The target is a bacterial hydrogenase maturation factor.

Target sequence: MCLAIPAKITEIKNDSLATVDILGVTRDIALDLTPNAGVGDFVLVHAGFAIEVVDPEYAQETIDLVKQFPELIGAELPSAEVSAREETLR

Starting minibinder sequence: SAREIYELIMRYEEKMPEFKEEVRKFAEKDPEYREALEALERDFESPEEFVEHLERAAAIMEKNPELRKYATVLFLMADVLRRRIEEAAQ

Modelled complex:
Amino acid sequence: MCLAIPAKITEIKNDSLATVDILGVTRDIALDLTPNAGVGDFVLVHAGFAIEVVDPEYAQETIDLVKQFPELIGAELPSAEVSAREETLR
Amino acid sequence: SAREIYELIMRYEEKMPEFKEEVRKFAEKDPEYREALEALERDFESPEEFVEHLERAAAIMEKNPELRKYATVLFLMADVLRRRIEEAAQ
């Protein structure tokens, strides 16, 4: 079973690409595995894909726990800083 | 470094009683969750063993909706530790 941090979909960009908020960091992810996910849904993200739509209460509780361990955030978001920085500079 | 790995393990161990308490609620009626609790309580002689214990417990816990948020965190802890172990081996 894959490890995944819950993230909230904030925008659907096209047929299979969405933007999510992961602990305040914005990322684009693929919806190929969860084609019915929409804005406002929480999804588990792994390897750049949303792999499951999850219950909002579970998602928020998990996020709250993860915040107690800041080093866990970087483990799931490789290159996150570079991508967010590049987006900001635009 | 080995020092950073053991510092993370000690910090995770400090929080482990909360995880154990939640698993214990189910372990009294179900041997599978008793196995998960025992994995979290088991002594380890290396960081690799600690990681294996986390993963074993988390794999059991993720099947229970009430324990899933804790299982997610345990899997993330294991992933961070595995990455640090690999980095230290290089």

All structures and binding effects described here were predicted by computation, and none was measured.

The first step, K15G/L76Y, was predicted to stabilize the complex. In the binder's fourth helix, Leu76 had rested against target Ile5 and Leu72. The larger tyrosine kept these contacts, reached target Leu23, Val66 and Glu76, and hydrogen-bonded to the backbone of Leu72. In the first helix, Gly15 retained little of the lysine's contact with target Phe69, and nearby, binder Tyr12 shifted its packing from target Glu71 to Leu72. Better filling of a largely hydrophobic patch by Tyr76 is a plausible explanation, although neither substitution was tested alone. Both were carried forward.

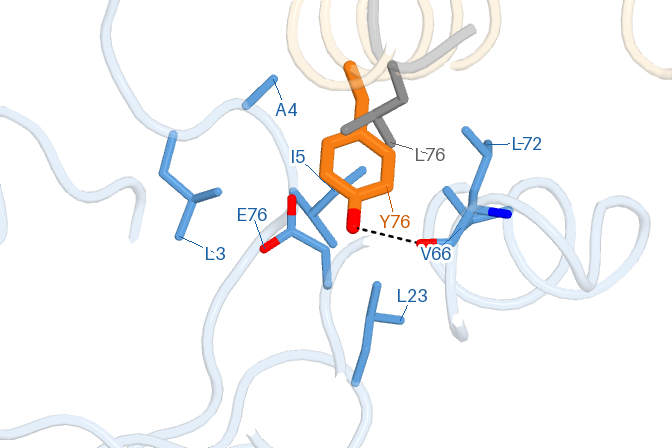
L76Y with target Leu3, Ala4, Ile5, Leu23, Val66, Leu72 and Glu76, showing the old side chain in gray, the new in orange and target residues in blue. These views use one predicted model apiece and draw its polar contacts as dashes; a bond that most other predictions lack is treated as absent in the text.

F19I/K25R ranked far worse than the best design so far and was dropped. In the binder's first helix, Phe19 had lain against target Leu65 and Phe69, whereas Lys25 had no consistent contact with the target. The variant could not be placed reliably, so its contacts are unknown. A shorter, branched isoleucine may have been unable to cover the surface that the aromatic ring did, but an effect of Arg25 cannot be excluded.

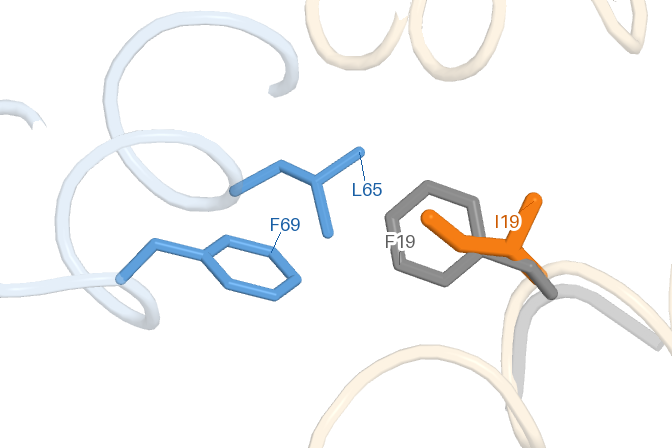
F19I beside target Leu65 and Phe69.

With K69E/M77Y, both in the fourth helix, predicted affinity was much lower. Binder Lys69 had run along target Tyr58, Glu61 and Thr62, forming a salt bridge with Glu61, while binder Met77 had touched target Phe69 and Leu72. No dependable arrangement of the complex emerged for the variant. A glutamate would be expected to repel Glu61, and a rigid tyrosine might not fit where a flexible methionine did. The pair was discarded.

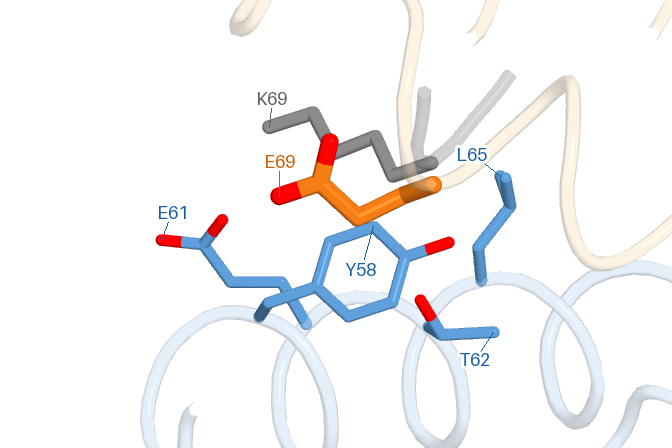
K69E with target Tyr58, Glu61, Thr62 and Leu65.

A39L left the ranking about where it was. This position in the binder's second helix made no lasting contact with the target as either alanine or leucine, so the added hydrophobic bulk had no evident partner. Elsewhere, target Glu76 lost its contact with binder Tyr76 and its salt bridge with binder Arg83, which suggests that those interactions contributed little. Alanine was retained.

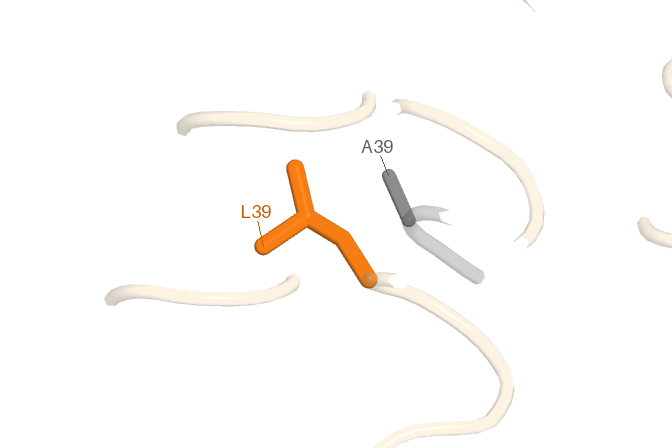
A39L on the binder, with no target residue near enough to be drawn.

The next step, D79S, came out behind in the prediction and was not kept. Neither aspartate nor serine at this fourth-helix position engaged the target steadily, and the only change elsewhere was a new contact between binder Val73 and target Phe69. The contacts do not explain the result.

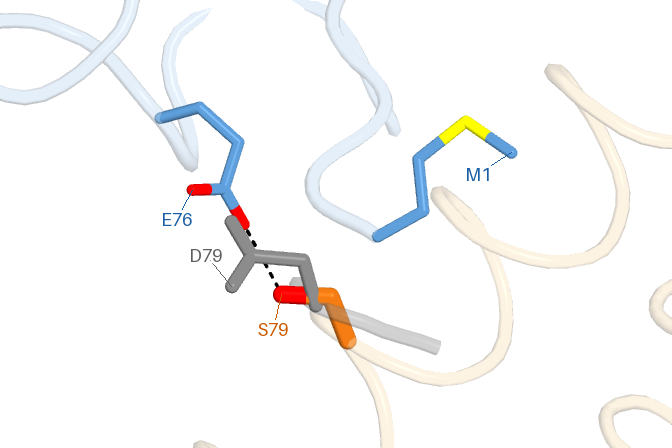
D79S near target Met1 and Glu76.

T72S ranked better and became part of the best design so far. In the binder's fourth helix, Thr72 had hydrogen-bonded to target Tyr58 while pressing against target Ala4, Ile5 and Thr62. Serine, which has the hydroxyl but lacks the methyl group, kept the hydrogen bond and gave up the packing. The hydroxyl therefore seems to have been the useful part. The methyl may have crowded the site, or an unbranched side chain may have suited the helix better.

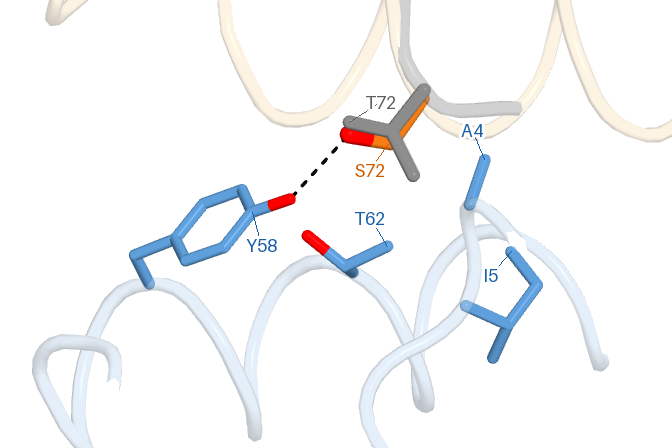
T72S among target Ala4, Ile5, Tyr58 and Thr62.

L8D was predicted to destabilize the complex severely. Leu8, in the binder's first helix, had leaned on target Glu71, and with aspartate there the binder's placement became uncertain. The substitution probably both removed nonpolar contact and set a negative charge beside an acidic side chain. A leucine can be useful next to a glutamate, whose methylene groups offer a surface for packing. Leu8 stayed.

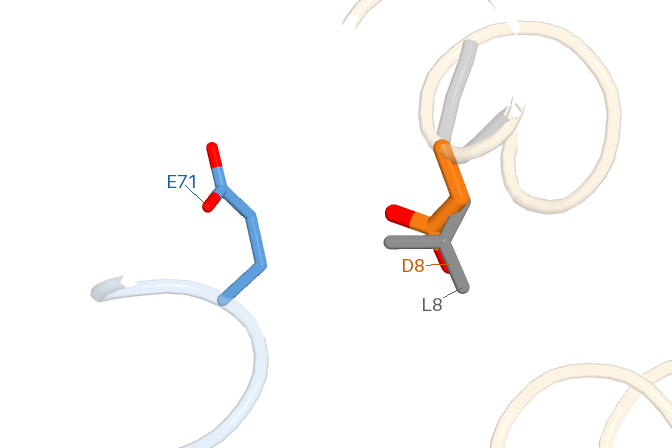
L8D overlaid on the earlier design's pose, next to target Glu71.

R68D/Y76F came out far behind the best design so far and was set aside. In the fourth helix, binder Arg68 had formed a salt bridge with target Glu52 and lain against target Tyr58, whereas aspartate made only a hydrogen bond to Tyr58. Binder Phe76 preserved the tyrosine's contacts with target Leu3, Ile5, Leu23, Val66 and Leu72, but had no hydroxyl to bond to the Leu72 backbone. Binder Arg83 also parted from target Glu76. The charge reversal near Glu52 and the missing hydroxyl could each have contributed, and this step did not separate them.

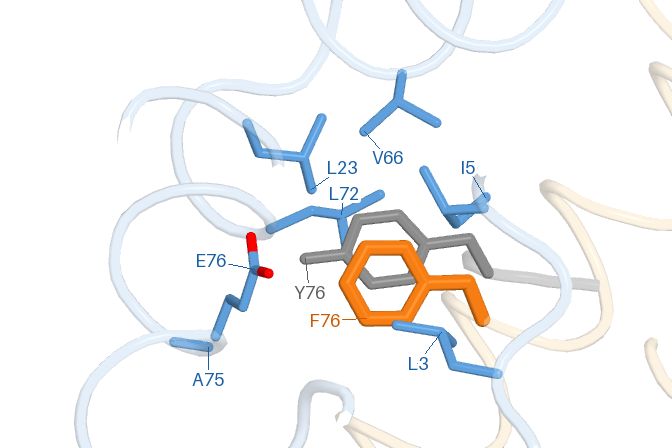
Y76F surrounded by target Leu3, Ile5, Leu23, Val66, Leu72, Ala75 and Glu76.

Predicted affinity was essentially unchanged by E18I, which was not adopted. In the binder's first helix, Glu18 had only grazed target Leu65 and Gln68, and isoleucine remained just as peripheral while also brushing target Phe69. Binder Tyr12 gained contact with target Glu71, while binder Phe19 lost target Leu65 and binder Met77 lost target Phe69. The hydrogen bond from binder Tyr76 to the target backbone also disappeared without a net cost, a hint that it was dispensable.

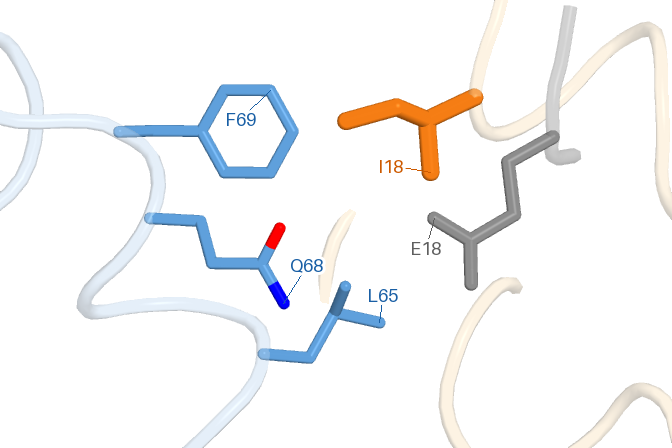
E18I alongside target Leu65, Gln68 and Phe69.

The first-helix pair R11E/Y12F ranked much worse. Binder Arg11 had made a salt bridge with target Glu71, and the replacement glutamate still touched that residue, bringing like charges together. Binder position 12 contacted target Leu72 whether it held tyrosine or phenylalanine. Turning an attraction into a repulsion is the likelier cause, though the substitutions were only tested together. Neither was kept.

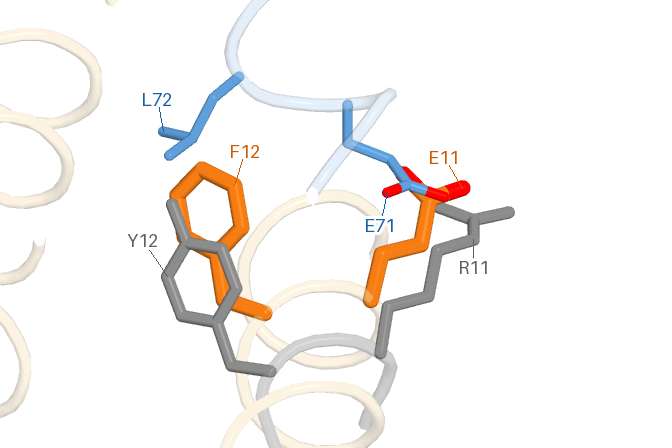
R11E/Y12F facing target Glu71 and Leu72.

For G15Y/R84F, predicted affinity was far lower, and the best design so far was left as it stood. Where binder Gly15 had scarcely reached target Phe69, tyrosine lay against it and hydrogen-bonded to target Glu71. Position 84, in the binder's fourth helix, was marginal to the interface with either residue. Although binder Val73 gained target Phe69, binder Phe19, Val80 and Arg83 lost their packing against target Leu65, Leu72 and Glu76, respectively. The new rings may have shifted how the helices sat, so that local gains came at the expense of the wider fit.

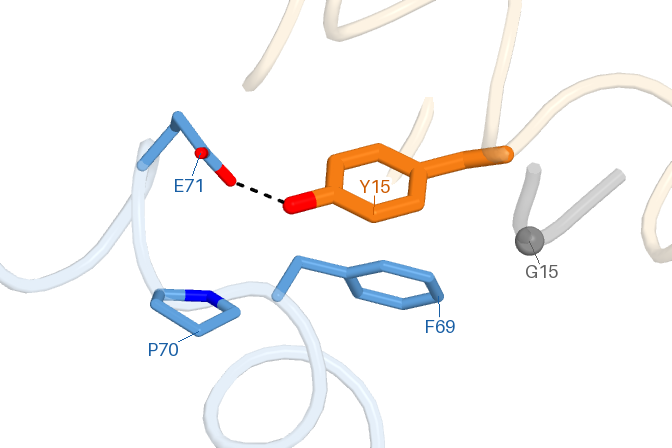
G15Y with target Phe69, Pro70 and Glu71.

K69R/V73K was predicted to destabilize the complex greatly and was rejected. In the fourth helix, binder Val73 had nestled against target Leu65 and Val66, and binder Lys69 had paired with target Glu61. The prediction gave no trustworthy binding geometry for the variant. Arginine preserves the charge at position 69, so forcing a long, charged lysine onto the hydrophobic surface opposite position 73 is the more obvious suspect, although that substitution was not isolated.

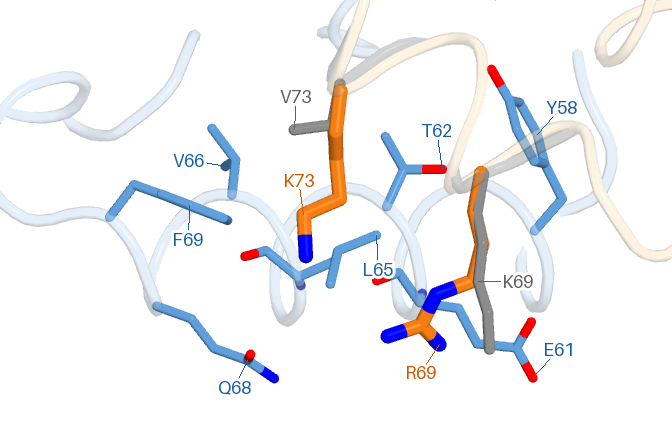
K69R/V73K overlaid on the earlier design's pose, with target Tyr58, Glu61, Thr62, Leu65, Val66, Gln68 and Phe69.

R68K came out behind in the prediction. Lysine at this fourth-helix position still touched target Tyr58, but it did not reproduce the arginine's salt bridge with target Glu52, and a new contact between binder Tyr76 and target Leu77 did not compensate. Positive charge alone was apparently insufficient, perhaps because the site suits the longer reach and flat guanidinium group of arginine. Arg68 remained in the binder.

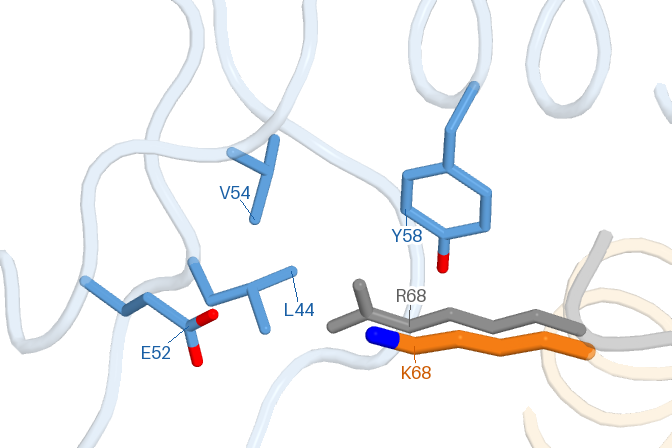
R68K near target Leu44, Glu52, Val54 and Tyr58.

R11Y ranked far worse and was not carried forward. Arg11, in the binder's first helix, had supplied both packing and a salt bridge to target Glu71, and the tyrosine variant could not be positioned with any certainty. Because tyrosine is uncharged, repulsion was not needed to produce a large penalty here. Together with the earlier pair that put glutamate at this position, the result suggests that the pairing of arginine with Glu71 itself mattered.

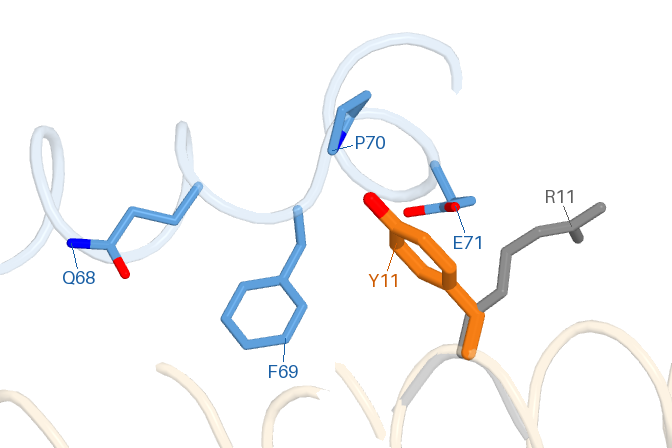
R11Y overlaid on the earlier design's pose, beside target Gln68, Phe69, Pro70 and Glu71.

Y12R/R68A fell far behind in the prediction and was discarded. Binder Tyr12 had covered target Leu72 from the first helix, and binder Arg68 had engaged target Glu52 and Tyr58 from the fourth. The modelled complex was too uncertain to show what replaced these contacts. A charged arginine is a poor match for a leucine, and alanine can neither form a salt bridge nor cover much of an aromatic ring, so either substitution could have been costly.

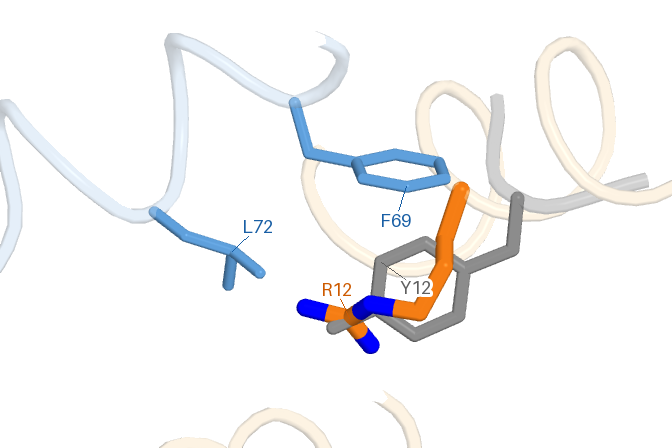
Y12R next to target Phe69 and Leu72.

With R83Q, predicted affinity was higher, and the substitution was kept. Toward the end of the binder's fourth helix, Arg83 had formed a salt bridge with target Glu76. Glutamine gave this up and settled against Pro78 in the same target loop, and binder Val80 gained contact with that proline too. The shorter, neutral side chain may have let the loop lie more snugly along the helix. This agrees with the A39L step, in which the same salt bridge vanished at no evident cost.

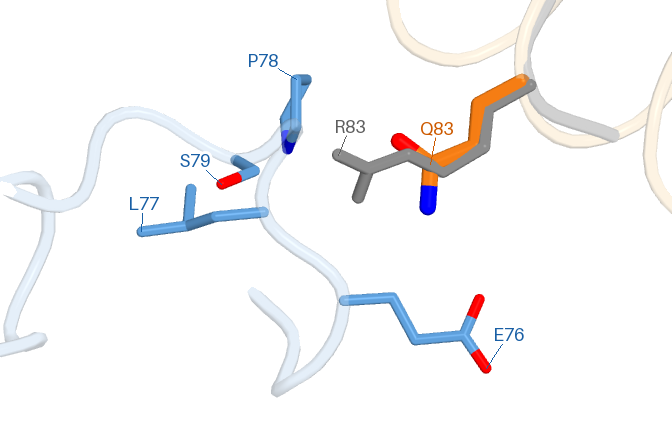
R83Q with target Glu76, Leu77, Pro78 and Ser79.

The best design overall carried K15G/T72S/L76Y/R83Q. It ranked far better than the starting design, and its interface was predicted with confidence.

Final sequence: SAREIYELIMRYEEGMPEFKEEVRKFAEKDPEYREALEALERDFESPEEFVEHLERAAAIMEKNPELRKYASVLFYMADVLRQRIEEAAQ

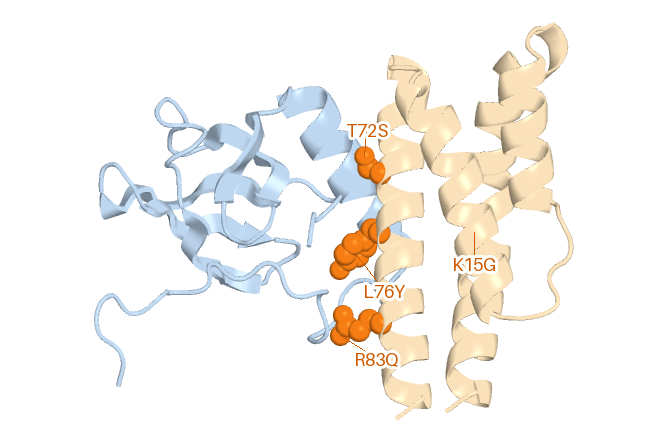
The whole final complex, with the target in pale blue, the binder in pale orange and the side chains that differ from the start as orange spheres.

The predictions favored a binder whose fourth helix covered the target's hydrophobic surface, supported by the first helix. At the center, they favored a large aromatic at binder position 76, where tyrosine spanned target Leu3, Ile5, Leu23, Val66, Leu72 and Pro78, although its backbone hydrogen bond was absent from the final model. Around it, binder Tyr12, Phe19, Val73 and Met77 supplied nonpolar contact with target Leu65, Val66, Phe69 and Leu72. The evidence for all these positions came from paired substitutions. Single substitutions supported a small hydroxyl-bearing serine at position 72 facing target Tyr58, glutamine at 83 beside target Pro78, and leucine over aspartate at 8.

Opposite the target's acidic residues, the predictions favored binder Arg11 at Glu71 and, on paired evidence, binder Lys69 at Glu61. They also preferred arginine to lysine at position 68, though the final model showed only its packing against target Tyr58 and no longer the salt bridge. What they disfavored were designs with acidic residues at binder positions 8, 11, 68 or 69, with a charge at the nonpolar contacts of positions 12 or 73, or with aromatic bulk added at 15 and 84 together.